The target is the bacterial RNA-binding protein Hfq.

Target sequence: MDEEKKIVILMTSGPRTPWRCASPFYIAALMAANDAEVEVFFNMDGTNLIRKGIAEKICPTGEGNCFPQNGQKPKTVYDFMRDAKLAGVRFYSCRQAVDSLGLSEEELIPELDGVVPASEFAIRAMEADKLIVF

Starting nanobody, numbered sequentially along the chain: QVQLQESGGGLVQAGGSLRLSCAASGYISSIFATGWYRQAPGKEREFVAAIGRKGYAEYADSVKGRFTISRDNAKNTVYLQMNSLKPEDTAVYYCAAKDLLLLAGFAYWGQGTQVTVSS

Modelled complex:
Amino acid sequence: MDEEKKIVILMTSGPRTPWRCASPFYIAALMAANDAEVEVFFNMDGTNLIRKGIAEKICPTGEGNCFPQNGQKPKTVYDFMRDAKLAGVRFYSCRQAVDSLGLSEEELIPELDGVVPASEFAIRAMEADKLIVF
Amino acid sequence: QVQLQESGGGLVQAGGSLRLSCAASGYISSIFATGWYRQAPGKEREFVAAIGRKGYAEYADSVKGRFTISRDNAKNTVYLQMNSLKPEDTAVYYCAAKDLLLLAGFAYWGQGTQVTVSS
């Protein structure tokens, strides 16, 4: 068939604005399920989402709205991220951001497909069909 | 409506292998991930493995390296190849599927298939 649309998401939101963190991954999963090639690049506060132990502590409905649903554990931002991965979304982090935060490879979530330089992000963003910033 | 039908369970000696199958039918176009959970008597249901549309797979730490999840899109079937089985793998194994139209976790469940690993 025809060439898939390439969607790049620059994820700048992180734990300091928890209400902004879940919907980007839900939307990314929907786009991937509609045959888009979707990549999420984490930068700024968004880099904290790819640190182990961070996103699983974030309530996606915002300030204290992590209520059980029908006896089930509430979804966390990390659950939204894992769903996006299962839908085919790829995750990348900025090399410069990771280095400036002093993060080791052991501190990063396994769902990362790579840590890439800002120059590679810039090229992919320029070549994308859509660039979305959150 | 999605129906999930498991098969392939049974009795096997420790160190042996089994292959579980989960065939999906019904309105499956919005299913983006299918996986396996297991429940031993008196324990909570625990995650085993899941696979997405494009083949990305997740595994519980307890089964990494021993179990392999795969899919056959033509047959709408997901497989769990279980190698090097241990007695602690004994459980009822449930197939489950996630739907893009639902925000909840796994939305559809099979009836389960018993796997018994003897010493």

All structures and outcomes here are computed predictions, and none has been confirmed by experiment.

Problem: The binder's R53, in CDR2, hydrogen-bonds to the backbone of target A33. Its L100, in CDR3, rests against target helix residues A29, L30 and A33 and makes a backbone hydrogen bond to target Y26. What do R53V and L100Y do together?

Solution: The variant ranks about level with the starting design, which remains the baseline. V53 loses the hydrogen bond and only grazes target L86, which binder A50 now contacts. Y100 keeps the leucine's contacts except for target A29. The changes may each matter little, or they may offset one another.

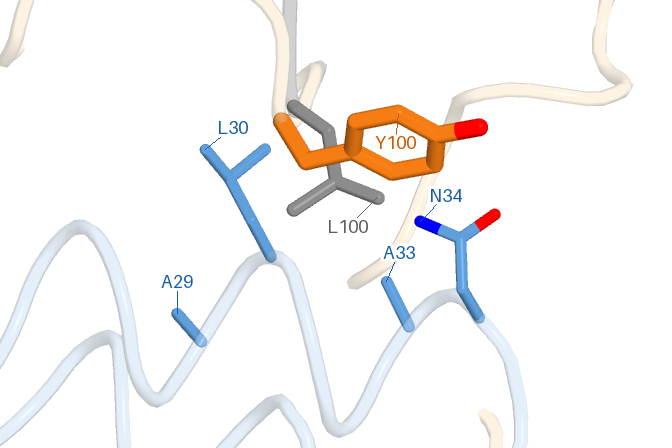
L100Y is shown with the old side chain in gray, the new one in orange, and target A29, L30, A33 and N34 in blue. Each close-up shows one of several predicted models, with close polar atoms joined by dashes; some don't hold up in repeat predictions, and the text doesn't count them.

Problem: L100I alone keeps a nonpolar side chain of the same size against target A29, L30 and A33, but moves its branch closer to the backbone. Does that matter?

Solution: The variant ranks better and becomes the baseline. I100 touches the same three residues, although the backbone hydrogen bond to target Y26 disappears, as does a contact between binder K54 and target G88. The contacts alone do not explain the gain; isoleucine's shape may simply suit this nonpolar helix surface.

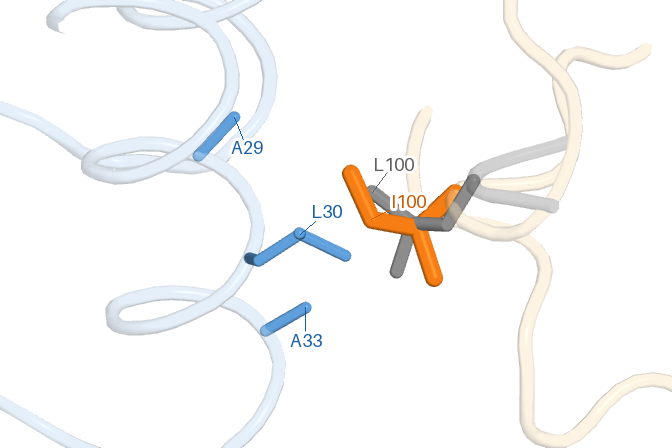
L100I is shown beside target A29, L30 and A33.

Problem: Binder E58, in CDR2, lies against target R82 and L86, with its negative charge near target E111. Binder G105, in CDR3, has no consistent contact. How does E58M with G105Q fare?

Solution: It comes out ahead in the prediction, and both changes enter the baseline. M58 still lies against R82 and L86, while Q105 just brushes target K75. Methionine plausibly removes repulsion from E111 while offering L86 a nonpolar neighbor, but neither change is tested alone, so the credit cannot be assigned.

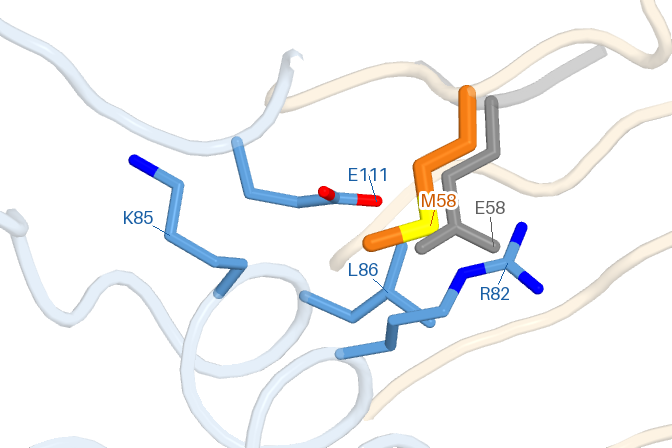
E58M is shown among target R82, K85, L86 and E111.

Problem: The binder's A33, in CDR1, sits against target L86. In the current baseline, binder K54 hydrogen-bonds to the backbone of target A32 and A36. What follows from A33L with K54R?

Solution: The variant ranks far lower, and the baseline stands. The prediction cannot place the binder reliably, so there are no new contacts to interpret. Leucine may crowd L86 where alanine's methyl group fits, though this pair cannot separate that from an effect of arginine.

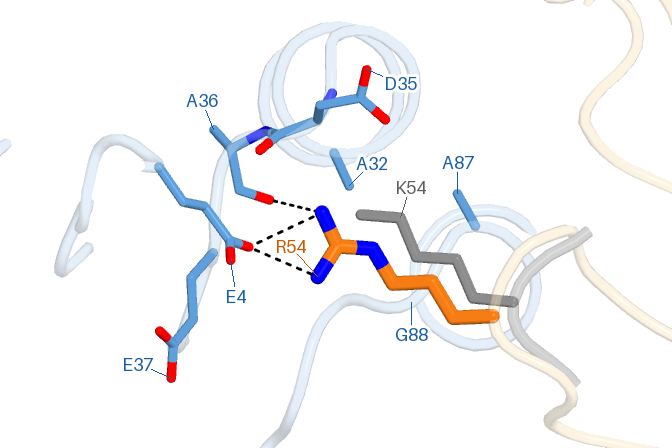
K54R is shown with nearby target residues, including E4, A32, D35 and A36.

Problem: Binder F32, in CDR1, covers target D83, L86 and A87, while binder I100 now touches target A29 and L30. What happens with F32K and I100V?

Solution: Predicted binding is much weaker, and neither change is kept. K32 and V100 both lack a consistent contact, and binder A33 loses its hold on target L86. Trading an aromatic ring for a flexible, charged chain while shortening the isoleucine probably removes nonpolar packing at two patches at once. Each change's share is unknown.

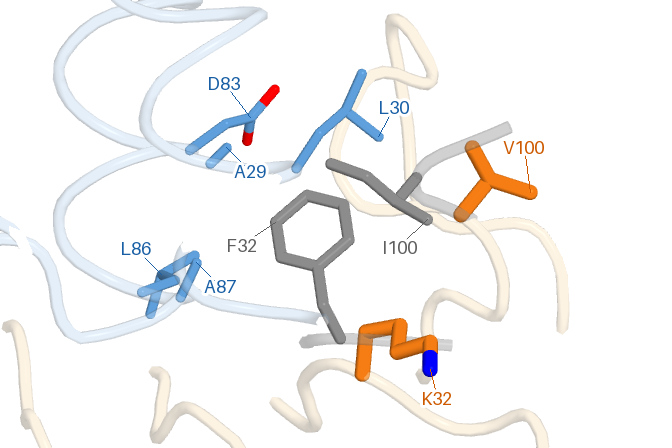
F32K and I100V are shown with target A29, L30, D83, L86 and A87.

Problem: Two binder alanines, A33 and the CDR2 residue A50, both touch target L86. A33V adds a branched side chain, and A50S adds a hydroxyl. How does the pair compare with the baseline?

Solution: It underperforms by a wide margin in silico and is dropped. V33 still meets L86, but S50 hardly reaches it and binder F32 loses it, while binder M58 gains target K85. This suggests a shift in the packing around L86, caused by valine's bulk, serine's polarity or both.

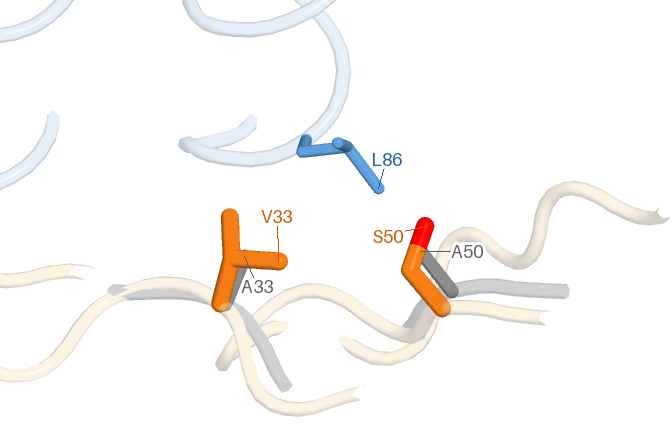
A33V and A50S are shown around target L86.

Problem: K54R on its own keeps the positive charge of the binder residue that hydrogen-bonds to the backbone of target A32 and A36. What does arginine's broader charged group do?

Solution: The ranking is essentially unchanged, so the baseline keeps K54. R54 retains the bond to A36, loses the one to A32 and forms a salt bridge with target E4, apparently an even trade. This also points to A33L as the likelier cause of the earlier drop with A33L and K54R.

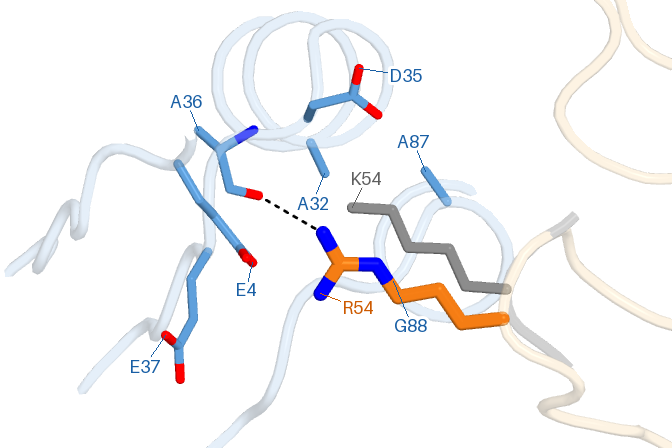
K54R is shown near target E4, A32, D35, A36 and E37.

Problem: In CDR3, binder A104 makes a backbone hydrogen bond to target K75, which binder Q105 touches only lightly. Where does A104G with Q105I rank?

Solution: It roughly ties with the baseline and is not carried forward. G104 lacks the hydrogen bond and merely skims target K75 and D83, while I105 finds no lasting partner. These contacts seem to contribute little, unless the two changes cancel.

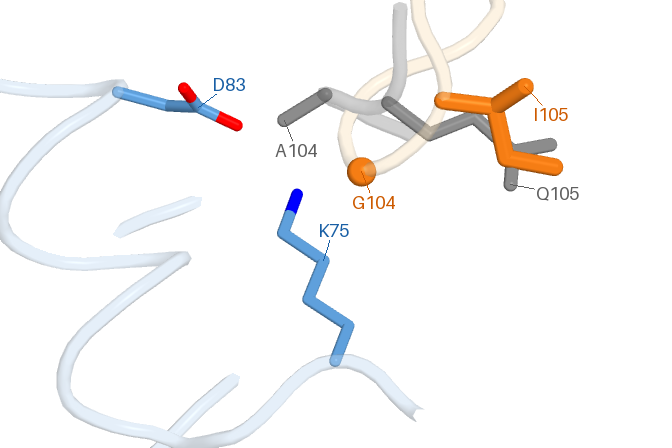
A104G and Q105I are shown with target K75 and D83.

Problem: Binder Y56, in CDR2, leans on target K85, and binder I100 on target A29 and L30. Y56G removes the ring, and I100L restores the starting leucine. What is the result?

Solution: The variant comes out far behind in the prediction, leaving the baseline in place. G56 gives up K85 and has only a faint contact with target L86, while L100 meets target L30 and A33. Leucine already ranks below isoleucine in the earlier comparison, and losing the tyrosine's packing probably adds to the cost.

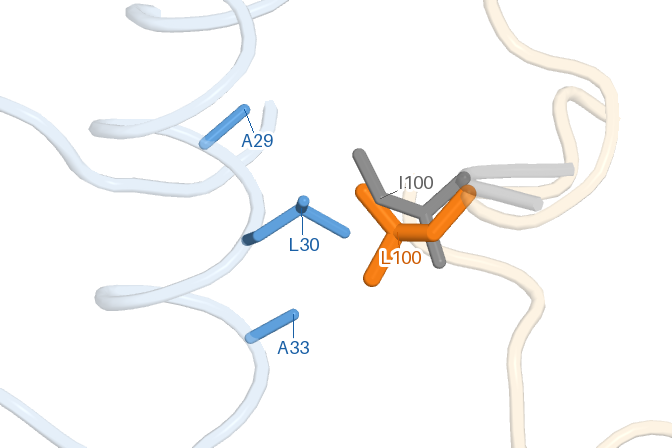
I100L is shown against target A29, L30 and A33.

Problem: Binder G52, in CDR2, is just within reach of target L86, and binder K54 bonds to the backbone of target A32 and A36. How do G52V and K54Y perform together?

Solution: They rank far worse and are discarded. No dependable arrangement of the complex emerges, so contacts offer no explanation. Valine may not fit the space or backbone shape that glycine allows, and tyrosine may be unable to replace lysine's hydrogen bonds.

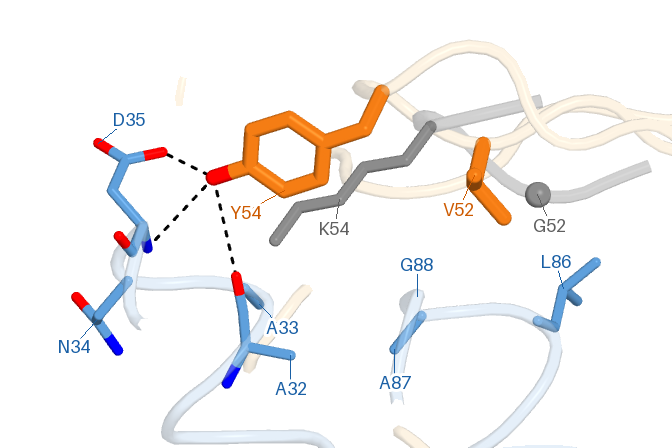
K54Y and G52V are shown with target residues including A32, D35, L86 and G88.

Problem: A33M replaces the binder's methyl group against target L86 with a long, flexible, unbranched side chain. How does the interface respond?

Solution: Predicted binding is far weaker, so alanine stays. M33 still touches L86, and the contacts do not reveal the cause. However, every variant with leucine, valine or methionine here falls far behind, and this one isolates the position. The likely lesson is that there is room only for a small side chain.

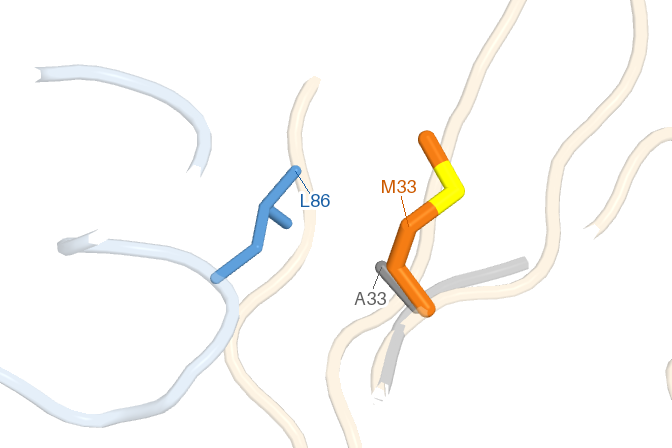
A33M is shown next to target L86.

Problem: Y56F keeps the binder's ring that rests on target K85 and removes only its hydroxyl. Does the ranking move?

Solution: The variant ranks lower, and the baseline retains tyrosine. F56 still contacts K85 and now also touches target E111. A ring with a polar tip may suit these charged neighbors better than a wholly nonpolar one, although no specific hydrogen bond accounts for the difference.

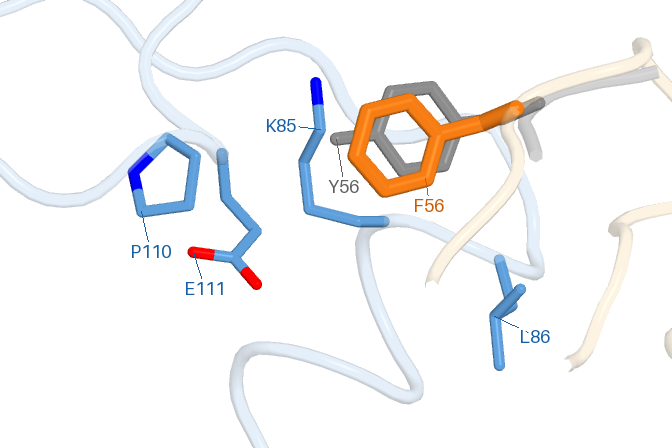
Y56F is shown with target K85, L86, P110 and E111.

Problem: Binder A50 touches target L86, while binder F106, in CDR3, has no regular contact with the target. A50V and F106W enlarge both. What is the effect?

Solution: The variant outperforms the baseline in silico and replaces it. V50 stays against L86, W106 still has no regular contact, and binder R53 gains a backbone-to-backbone hydrogen bond with L86. Valine may fill the space beside the leucine more fully, or tryptophan may help indirectly by supporting the binder's loops. The pair leaves both possibilities open.

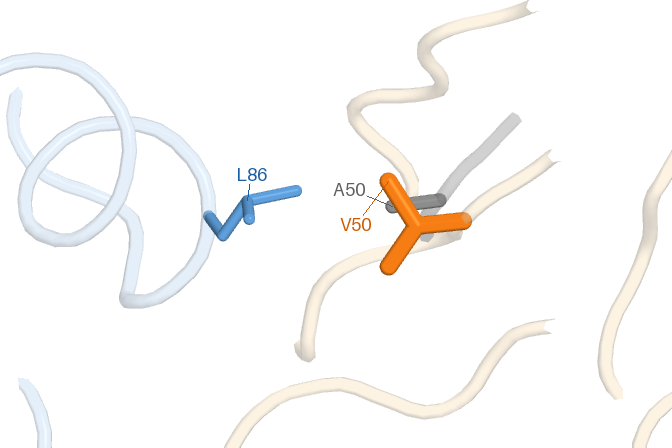
A50V is shown beside target L86.

Problem: G52W puts the largest aromatic side chain where the binder's glycine only grazes target L86. How does this variant rank?

Solution: It ranks far below the baseline, which keeps glycine. The prediction settles on no trustworthy binding position. Because this is a single change, the loss belongs to position 52, where tryptophan probably collides with the target or distorts CDR2.

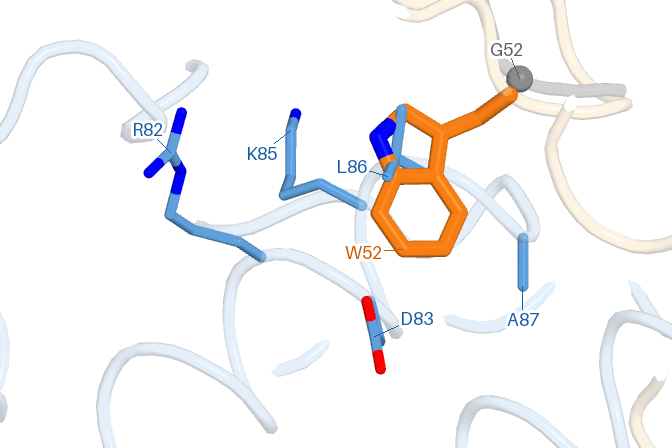
G52W is laid onto the earlier design's pose, with target R82, D83, K85, L86 and A87.

Problem: G52N places a smaller, polar side chain at the same light contact with target L86, and Y56F removes the hydroxyl from the binder's ring on target K85. What does this combination do?

Solution: It falls far behind in the prediction and is not adopted. N52 presses on L86 and hydrogen-bonds to its backbone, and binder K98 also reaches L86. However, binder R53 loses its backbone bond to L86 and the salt bridge it makes with target D35 in the baseline, and binder M58 loses target R82. Y56F alone causes a smaller drop on an earlier baseline, so asparagine probably adds harm by displacing existing contacts.

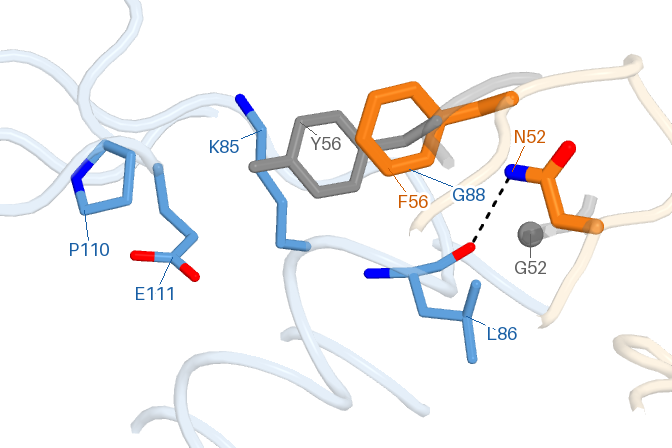
Y56F and G52N are shown with target K85, L86, G88, P110 and E111.

The best design overall carries A50V, E58M, L100I, G105Q and F106W. It ranks far better than the start, and its interface is predicted with confidence.

Final sequence: QVQLQESGGGLVQAGGSLRLSCAASGYISSIFATGWYRQAPGKEREFVAVIGRKGYAMYADSVKGRFTISRDNAKNTVYLQMNSLKPEDTAVYYCAAKDILLLAQWAYWGQGTQVTVSS

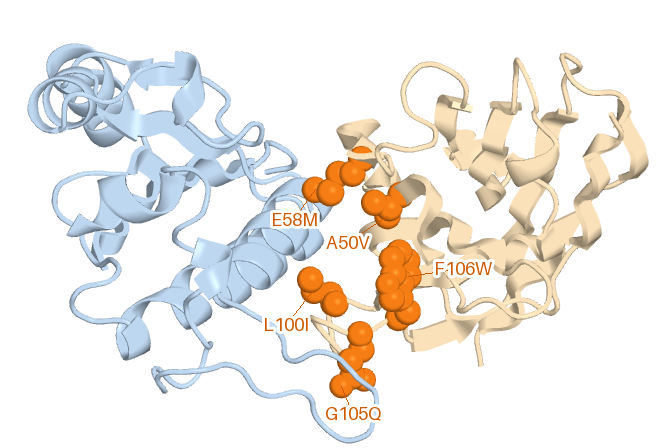
The whole final complex is shown with the target in pale blue, the binder in pale orange and the side chains that differ from the start as orange spheres.

The predictions favor a binder that surrounds target L86 with nonpolar side chains of well-matched size: aromatic F32, small A33, and V50 and M58, although the last two each arrive alongside another change. At a second patch, formed by target A29, L30 and A33, they prefer isoleucine to leucine at binder position 100, with binder L103 resting on target Y26 nearby.

Around these patches, tyrosine is preferred at binder position 56, against target K85. Binder R53 and K98 form salt bridges with target D35 and D83 respectively, though neither is changed alone. Binder position 54 accepts lysine or arginine, and positions 104 and 105 appear tolerant.

The predictions argue against enlarging binder A33 or G52 and, on the evidence of paired changes only, against polar replacements at binder positions 32 and 50. They favor a snug fit around target L86 over extra contacts that disturb it.